# Designing a minibinder for an archaeal phosphoesterase domain

The target is a calcineurin-like phosphoesterase domain-containing protein from Archaea, and the sequence may represent just one domain of it. All structures here are computed, and so is every judgment of whether a mutation strengthens, weakens or preserves binding; nothing is measured.

Target sequence: MKFLVITDLHQKASNIEWINSIIEKENPEGVLFLGDVTDMGTANDAVEIVSSIKCKTYVLPGNCDPRDLPDKIKAVATDMHGKTVKVGDYDLVGLGGSNITIFGTPFELTEEEIDSKLRPISKEGMILMTHAPAYGTLDHIPNGTSVGSPAIRKIVEEFHPIVALSGHIHEDIGAKYIDGTLFVNPGPAKDGCAAIVIIEDKRAYVRFIGPLDPA

Starting design: RKSSAPLVFTKEYLKANRESVKRFLKRNFLPGASDDDLDELIDFLLDFLDGRPPSSPFKYSVSGNKATIKMGNVTVRLELRGDEVFVEFEEDN

Here is the predicted structure of the unmutated complex.
Amino acid sequence: MKFLVITDLHQKASNIEWINSIIEKENPEGVLFLGDVTDMGTANDAVEIVSSIKCKTYVLPGNCDPRDLPDKIKAVATDMHGKTVKVGDYDLVGLGGSNITIFGTPFELTEEEIDSKLRPISKEGMILMTHAPAYGTLDHIPNGTSVGSPAIRKIVEEFHPIVALSGHIHEDIGAKYIDGTLFVNPGPAKDGCAAIVIIEDKRAYVRFIGPLDPA
Amino acid sequence: RKSSAPLVFTKEYLKANRESVKRFLKRNFLPGASDDDLDELIDFLLDFLDGRPPSSPFKYSVSGNKATIKMGNVTVRLELRGDEVFVEFEEDN
């Protein structure tokens, strides 16, 4: 099973042509879009952008996306905000938005909201896609501070995802493998970053496209 | 012993992103590796991907499309699948 994982396009719609070239080359089963489709844009902006992706797309909002994105995006993609769907033999589990930031962006959740939305839908060995990272993993801003969600960290420790996909933190691109979970931040699509995630025989693999250093 | 940390690389990606891959591997999988150790690993991967006999100052073996390299307490396991190398890191118990 092969997915193209993208995040943090921030309304740079010109990069969709590049994303479609990857889709043509890689022929993935789907695109997992981890949020920030827009840069403080509208749900219609997101619908236009996502409708131009030439593959089945599973999408969740980032913190910079409008609150009505999950409702409106169903016309052109699979809404993954607070949802679990089956993909092959796995549960694909998603939650959009971020934990609280200092910027007051449109789609921020408290840790209590994150836990209450994610816990009831989580499954052992799931494929986890969230816009915000789990606290302590792929969540360091340039001064070294961790800014990820403690609630997402607890979910990972309880449900043991085979892979945990996140974006939001443009500066902490890459992968880590901790206690049987492969964590991936593909890097921001606005900067030419993406990843291919391969899942076979209860193992997850990642191949990066584009730079591993922040722009 | 548990298999872990499954990465996939192509020749073109390793050539284009050598230094960022070295920093990434050191940070996440090989914290004890020197810069020279990481260069030796990348050169091994490139030779393996090119179908050339790879070599290493570390203890290593090559058998068909598979290889292992012992880098301190980490065993690096390789498998060629077409133009991709699958890389796994395994810590010693």
């Amino acid at each position: 099973m092969k997915f193209l994982v993208i995040t943090d396009l921030h309304q740079k719609a010109s990069n969709i042509e590049w994303i479609n070239s990857i889709i043509e080359k890689e022929n993935p089963e789907g695109v997992l879009f981890l949020g920030d489709v827009t840069d403080m844009g509208t749900a219609n902006d997101a619908v236009e952008i996502v409708s131009s992706i030439k593959c089945k797309t599973y999408v969740l909002p980032g913190n910079c996306d409008p609150r009505d994105l999950p409702d409106k995006i169903k016309a052109v993609a699979t809404d993954m905000h607070g949802k679990t769907v089956k993909v092959g033999d796995y549960d694909l589990v998603g939650l959009g938005g971020s934990n609280i930031t200092i910027f007051g962006t449109p789609f921020e959740l408290t840790e209590e909201e994150i836990d209450s939305k994610l816990r009831p839908i989580s499954k052992e060995g799931m494929i986890l896609m969230t816009h915000a990272p789990a606290y302590g993993t792929l969540d360091h801003i340039p001064n070294g501070t961790s800014v990820g969600s403690p609630a997402i960290r607890k979910i990972v420790e309880e449900f043991h995802p085979i892979v945990a996909l996140s974006g939001h933190i443009h500066e902490d691109i890459g992968a880590k493998y901790i206690d049987g979970t492969l964590f991936v931040n593909p890097g921001p699509a606005k900067d030419g970053c993406a990843a291919i995630v391969i899942i076979e025989d209860k193992r997850a693999y990642v191949r990066f496209i584009g730079p591993l250093d922040p722009a | 012993r548990k298999s872990s940390a499954p990465l996939v690389f192509t020749k073109e990606y390793l050539k284009a992103n050598r230094e960022s891959v070295k920093r990434f591997l050191k940070r996440n999988f090989l914290p004890g590796a020197s810069d020279d150790d990481l260069d030796e690993l990348i050169d091994f991967l490139l030779d393996f991907l090119d179908g050339r006999p790879p070599s290493s100052p570390f203890k290593y073996s090559v058998s068909g499309n598979k290889a292992t390299i012992k880098m301190g307490n980490v065993t690096v396991r390789l498998e060629l699948r077409g133009d991709e190398v699958f890389v796994e890191f395994e810590e010693d118990n």

The binder has 93 residues, so any residue numbered above 100 belongs to the target. In the starting model, the binder's P6 and V8 form backbone hydrogen bonds with V206 in a target strand, while S4 and P6 rest against Y177. From helix 1, Y13 lies against F208, I209 and L212 and hydrogen-bonds to the backbone of G210, and F24 covers G174, A175 and L212. Salt bridges join the binder's R23, R81, E84 and E88 to the target's D213, E200, R207 and R203, respectively.

Each candidate adds one mutation to the parent sequence, meaning the best design so far, and is compared with it.

## Helix 1 and the binder's strands

Problem: How should Y13L, in helix 1, rank against the parent sequence in predicted binding?

Solution: Far below it. Tyrosine offers a broad ring to the target's F208, I209 and L212 and a hydrogen bond to G210. Leucine is shorter, with neither ring nor hydroxyl. The candidate cannot be placed on the target with confidence, so its contacts are unknown, but the drop suggests that Y13 anchors the helix.

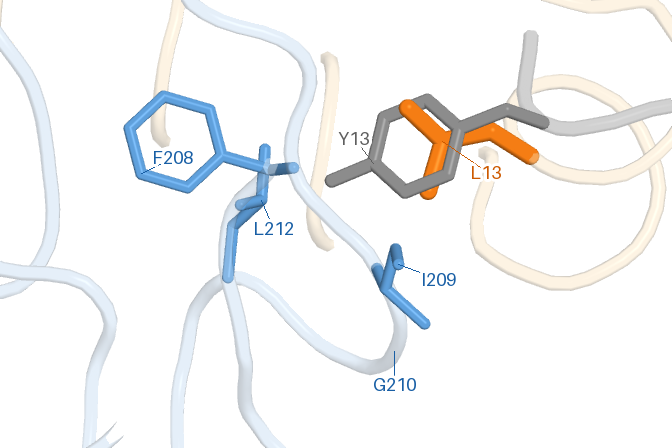
Y13L beside the target's F208, I209, G210 and L212, with the old side chain gray, the new one orange and target residues blue. Dashes in these pictures mark polar contacts in a single prediction; the text goes by what most predictions agree on, which may be fewer bonds.

Problem: Is T68V, in strand 3, predicted to improve or worsen binding?

Solution: Neither; it looks neutral. Valine replaces threonine's hydroxyl with a methyl group and keeps its branched shape. Neither residue makes lasting contact with the target.

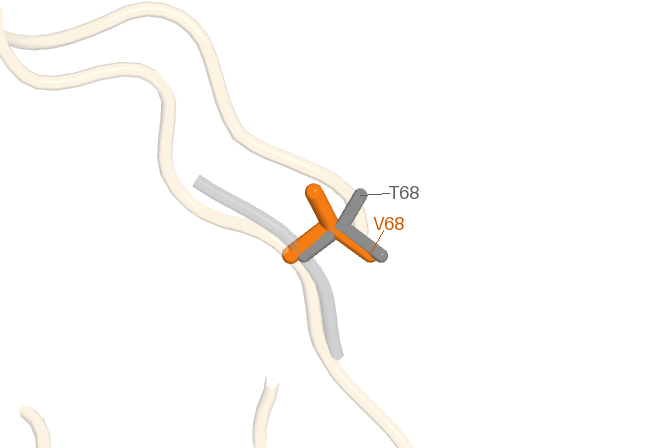
T68V, with no target residue near enough to be drawn.

Problem: Does E88K, in strand 5, compromise modelled binding?

Solution: Yes, severely. Glutamate forms a salt bridge with the target's R203, whereas lysine shares arginine's positive charge and finds no stable partner. The binder's S4, P6 and V8 also lose packing against Y177, L182 and Y205, respectively, although V8 gains some against V206. Reversing the charge probably unsettles this side of the interface.

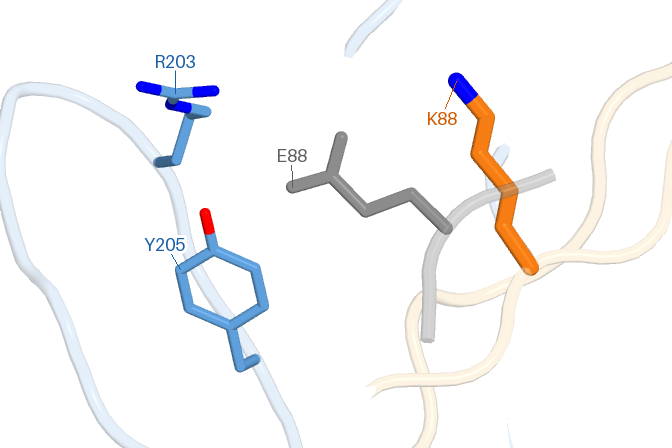
E88K with the target's R203 and Y205.

## Around the target's Y177, Y205 and L212

Problem: What is S3A, in the N-terminal loop, likely to do to binding?

Solution: Likely nothing, by the prediction. Serine only grazes the target's Y177 and R203, and alanine only grazes Y177, so the hydroxyl appears dispensable.

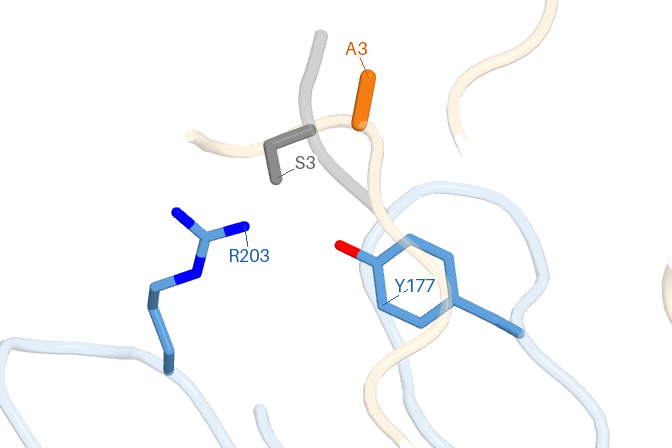
S3A with the target's Y177 and R203.

Problem: Where should F24V, in helix 1, stand in predicted binding?

Solution: About level with the parent sequence. The smaller valine keeps the target's L212 but no longer reaches G174 or A175. Meanwhile, the binder's S20 settles against L212, V8 against V206, and R27 forms a salt bridge with D172. These gains may offset the missing ring.

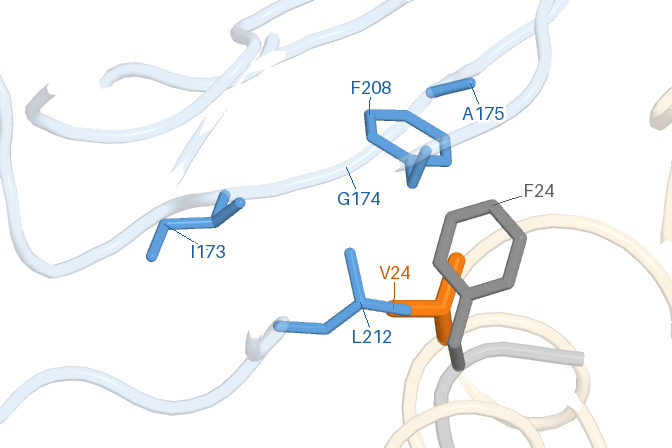
F24V with the target's G174, A175, F208 and L212.

Problem: Does F86Y, in strand 5, make computed binding better or worse?

Solution: Neither, to any clear degree. Both rings lie against the target's Y205, and the added hydroxyl finds no new partner on the target.

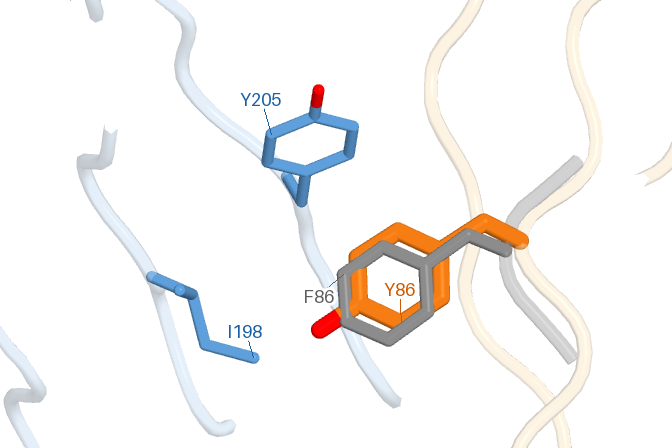
F86Y with the target's I198 and Y205.

Problem: Is S20Y, in helix 1, expected to compromise binding?

Solution: Yes, by a wide margin. Serine brushes the target's L212 and D213. Tyrosine, despite its size, only brushes L212, and the binder's P6 loses contact with L182. These small changes do not explain so large a drop, though a bulky ring might keep the helix from seating closely.

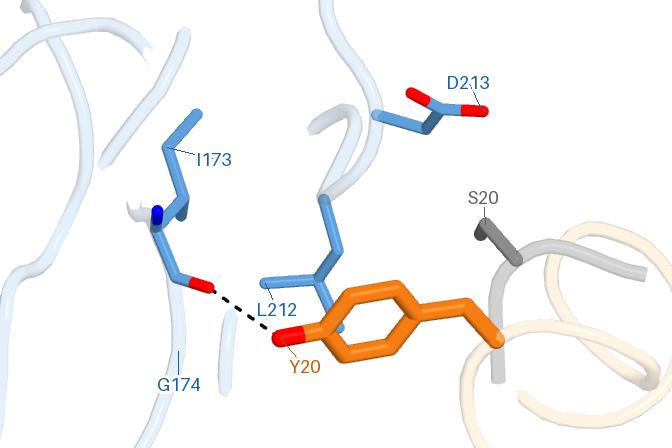
S20Y with the target's I173, G174, L212 and D213.

Problem: What effect is A5Y, in the N-terminal loop, predicted to have on binding?

Solution: It likely diminishes it. Alanine has no consistent target contact in the parent sequence, while tyrosine lies against Y177. The contacts do not account for the decline, and they show that touching more of the target need not help.

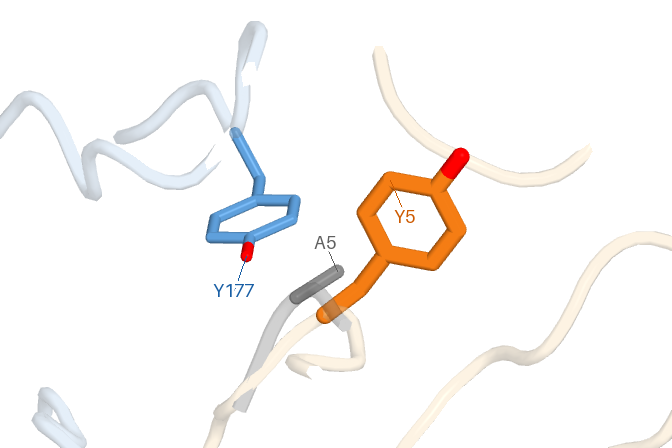
A5Y with the target's Y177.

Problem: How should Y13K, in helix 1, rank in modelled binding?

Solution: Far below the parent sequence. Lysine retains a hydrogen bond to the target's G210 and contact with L212, but gives up F208 and I209. Nearby, the binder's F24 trades A175 for F208 and R27 bonds to the backbone of L212, while N28 leaves K176 and V8 leaves Y205. The G210 bond alone is apparently not enough, and a slender, charged chain seems a poor cover for this hydrophobic patch.

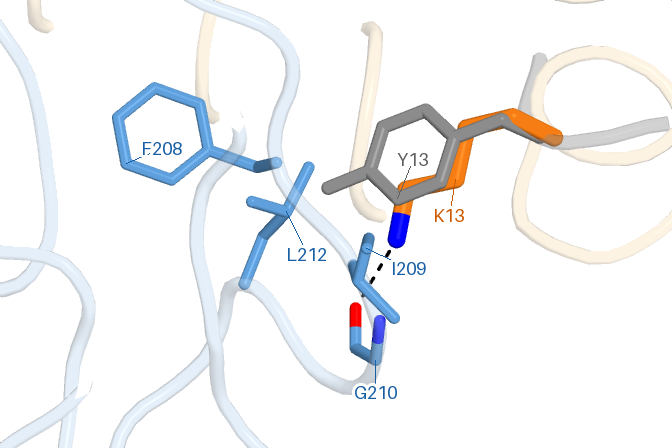
Y13K with the target's F208, I209, G210 and L212.

Problem: Is S3P, in the N-terminal loop, computed to improve or worsen binding?

Solution: Neither; it comes out about even. Proline restricts the backbone and turns serine's glancing touch on the target's Y177 into fuller packing, with no evident benefit. The parent sequence is still the starting design.

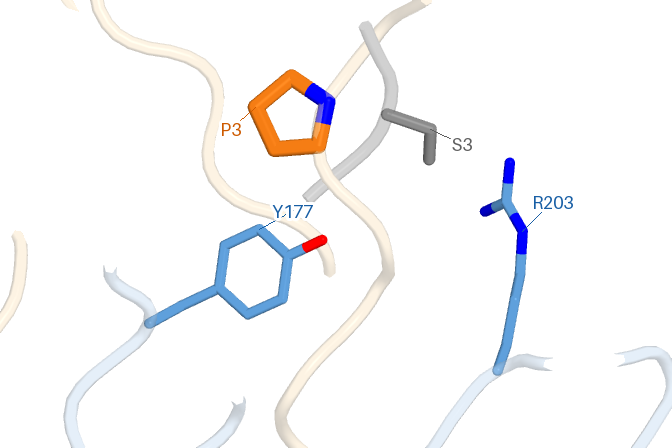
S3P with the target's Y177 and R203.

## Helix 1 and the N-terminal loop

Problem: Does F24M, in helix 1, compromise predicted binding?

Solution: No, it is an improvement. Methionine keeps the target's L212 and releases G174 and A175. The binder gains the R27 salt bridge with D172 and packing of S20 against L212 and V8 against V206, while S4 and P6 lose packing against Y177 and L182. Valine brought the same gains without an advantage, so they cannot be the whole explanation. Methionine is flexible and suits helices better than valine, which may let it fit more comfortably. F24M is carried forward in the new parent sequence.

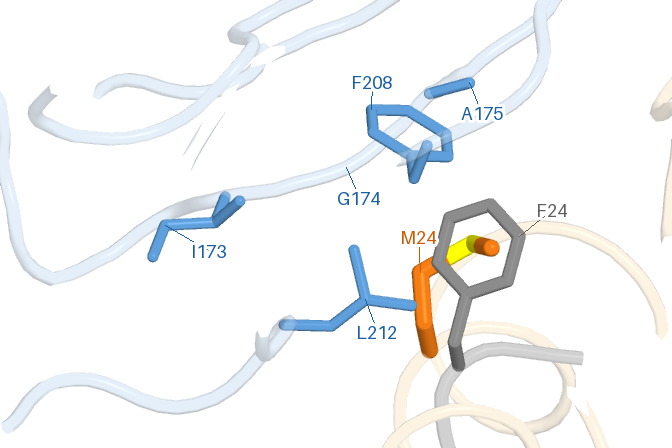
F24M with the target's G174, A175, F208 and L212.

Problem: What is S4F, in the N-terminal loop, expected to do to binding?

Solution: Likely nothing. In this parent sequence, S4 makes a hydrogen bond to the target's Y177 involving the backbone. Phenylalanine rests against Y177 instead, apparently an even trade.

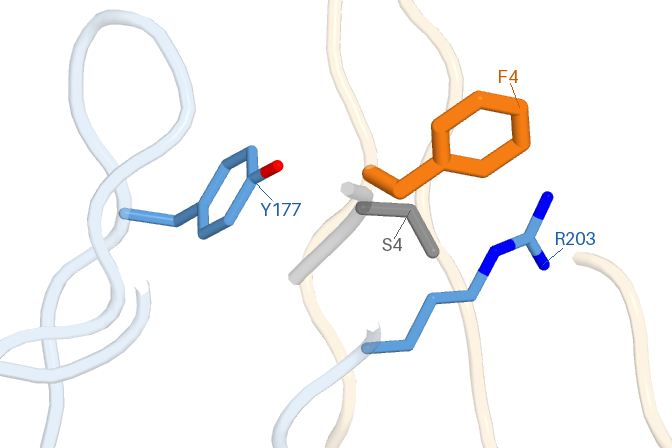
S4F with the target's Y177 and R203.

Problem: How should F29Y, in helix 1, rank in predicted binding?

Solution: Above the parent sequence. Both rings lie against the target's A175 and K176, and the hydroxyl shows no hydrogen bond of its own to the target. The changes come elsewhere: the binder's S20 bonds to the backbone of L212, M24 reaches G174 and S4 regains packing against Y177, while P6 leaves A204 and the salt bridge between R81 and E200 disappears. A slightly better seating of the helix may be responsible. F29Y joins F24M in the parent sequence.

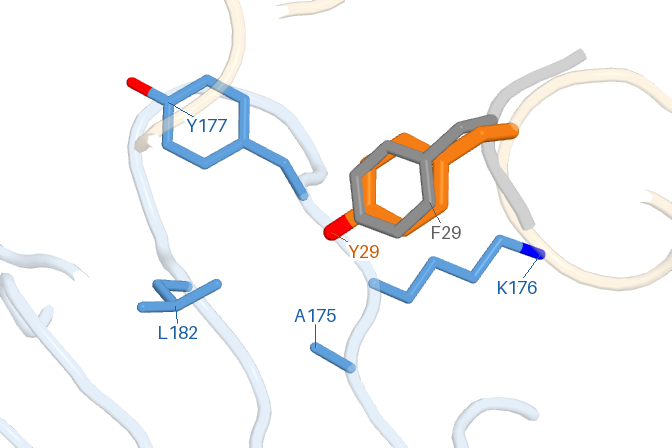
F29Y with the target's A175, K176, Y177 and L182.

Problem: Is Y13D, in helix 1, predicted to improve or worsen binding?

Solution: It worsens it greatly. Tyrosine now covers the target's F208, I209 and G210 and still bonds to the G210 backbone. The short, charged aspartate abandons all of this for a salt bridge with R207. The binder's N17 bonds to G210 and touches P211, and V21 meets L212, but these additions apparently cannot replace the ring.

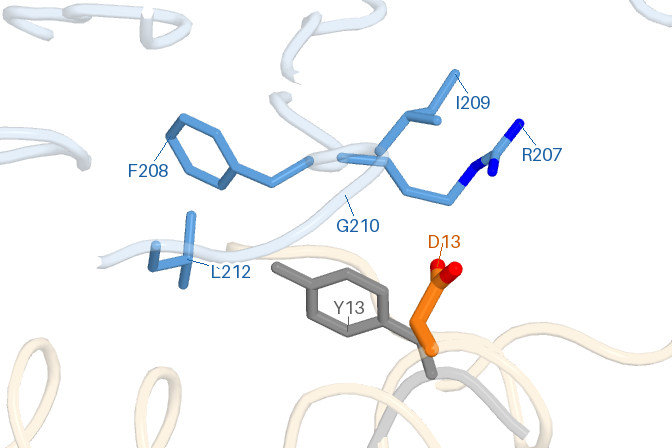
Y13D with the target's R207, F208, I209 and G210.

Problem: Does Y13M, in helix 1, compromise modelled binding?

Solution: Yes, plainly. Methionine touches the target's L212, and the binder's N17 picks up P211, but the packing against F208, I209 and G210 is lost along with the hydrogen bond. Together with leucine, this suggests that hydrophobicity alone does not satisfy the position.

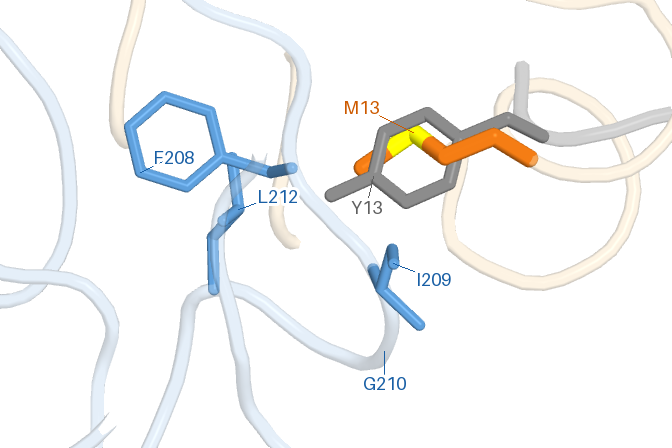
Y13M with the target's F208, I209, G210 and L212.

## The complex as a whole

The best design is F24M+F29Y. Its predicted binding is far better than that of the starting design, and its interface is modelled with confidence.

Final design: RKSSAPLVFTKEYLKANRESVKRMLKRNYLPGASDDDLDELIDFLLDFLDGRPPSSPFKYSVSGNKATIKMGNVTVRLELRGDEVFVEFEEDN

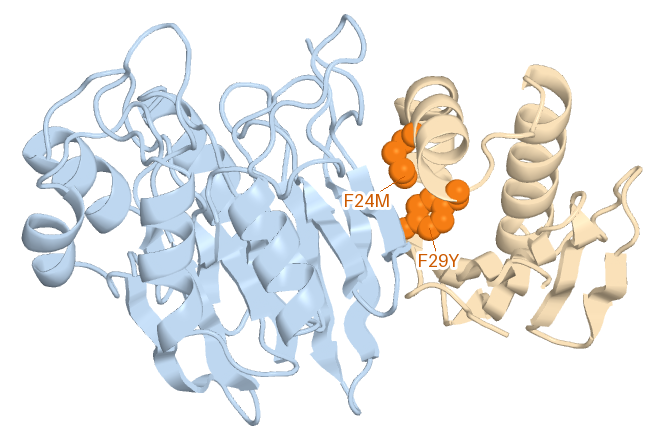
The whole final complex, with the target pale blue, the binder pale orange and the side chains that differ from the start as orange spheres.

## What the target wants from a binder

The predictions favor tyrosine at binder position 13, with its ring against the target's F208 and I209 and a hydrogen bond to G210. Along the same helix, they favor a small serine at 20 beside L212, a flexible methionine at 24 against G174 and L212, and tyrosine at 29 against A175 and K176. In the strands, they favor glutamate at 88 opposite R203, and accept phenylalanine or tyrosine at 86 against Y205.

The final model also retains the backbone pairing of P6 and V8 with V206 and has salt bridges from R23 to D213, R27 to D172 and E84 to R207, though none of these binder residues is tested by mutation. Positions 3, 4 and 68 tolerate the substitutions tried, without predicted gain. The predictions advise against leucine, lysine, aspartate or methionine at 13, a positive charge at 88, and a bulky tyrosine at 5 or 20.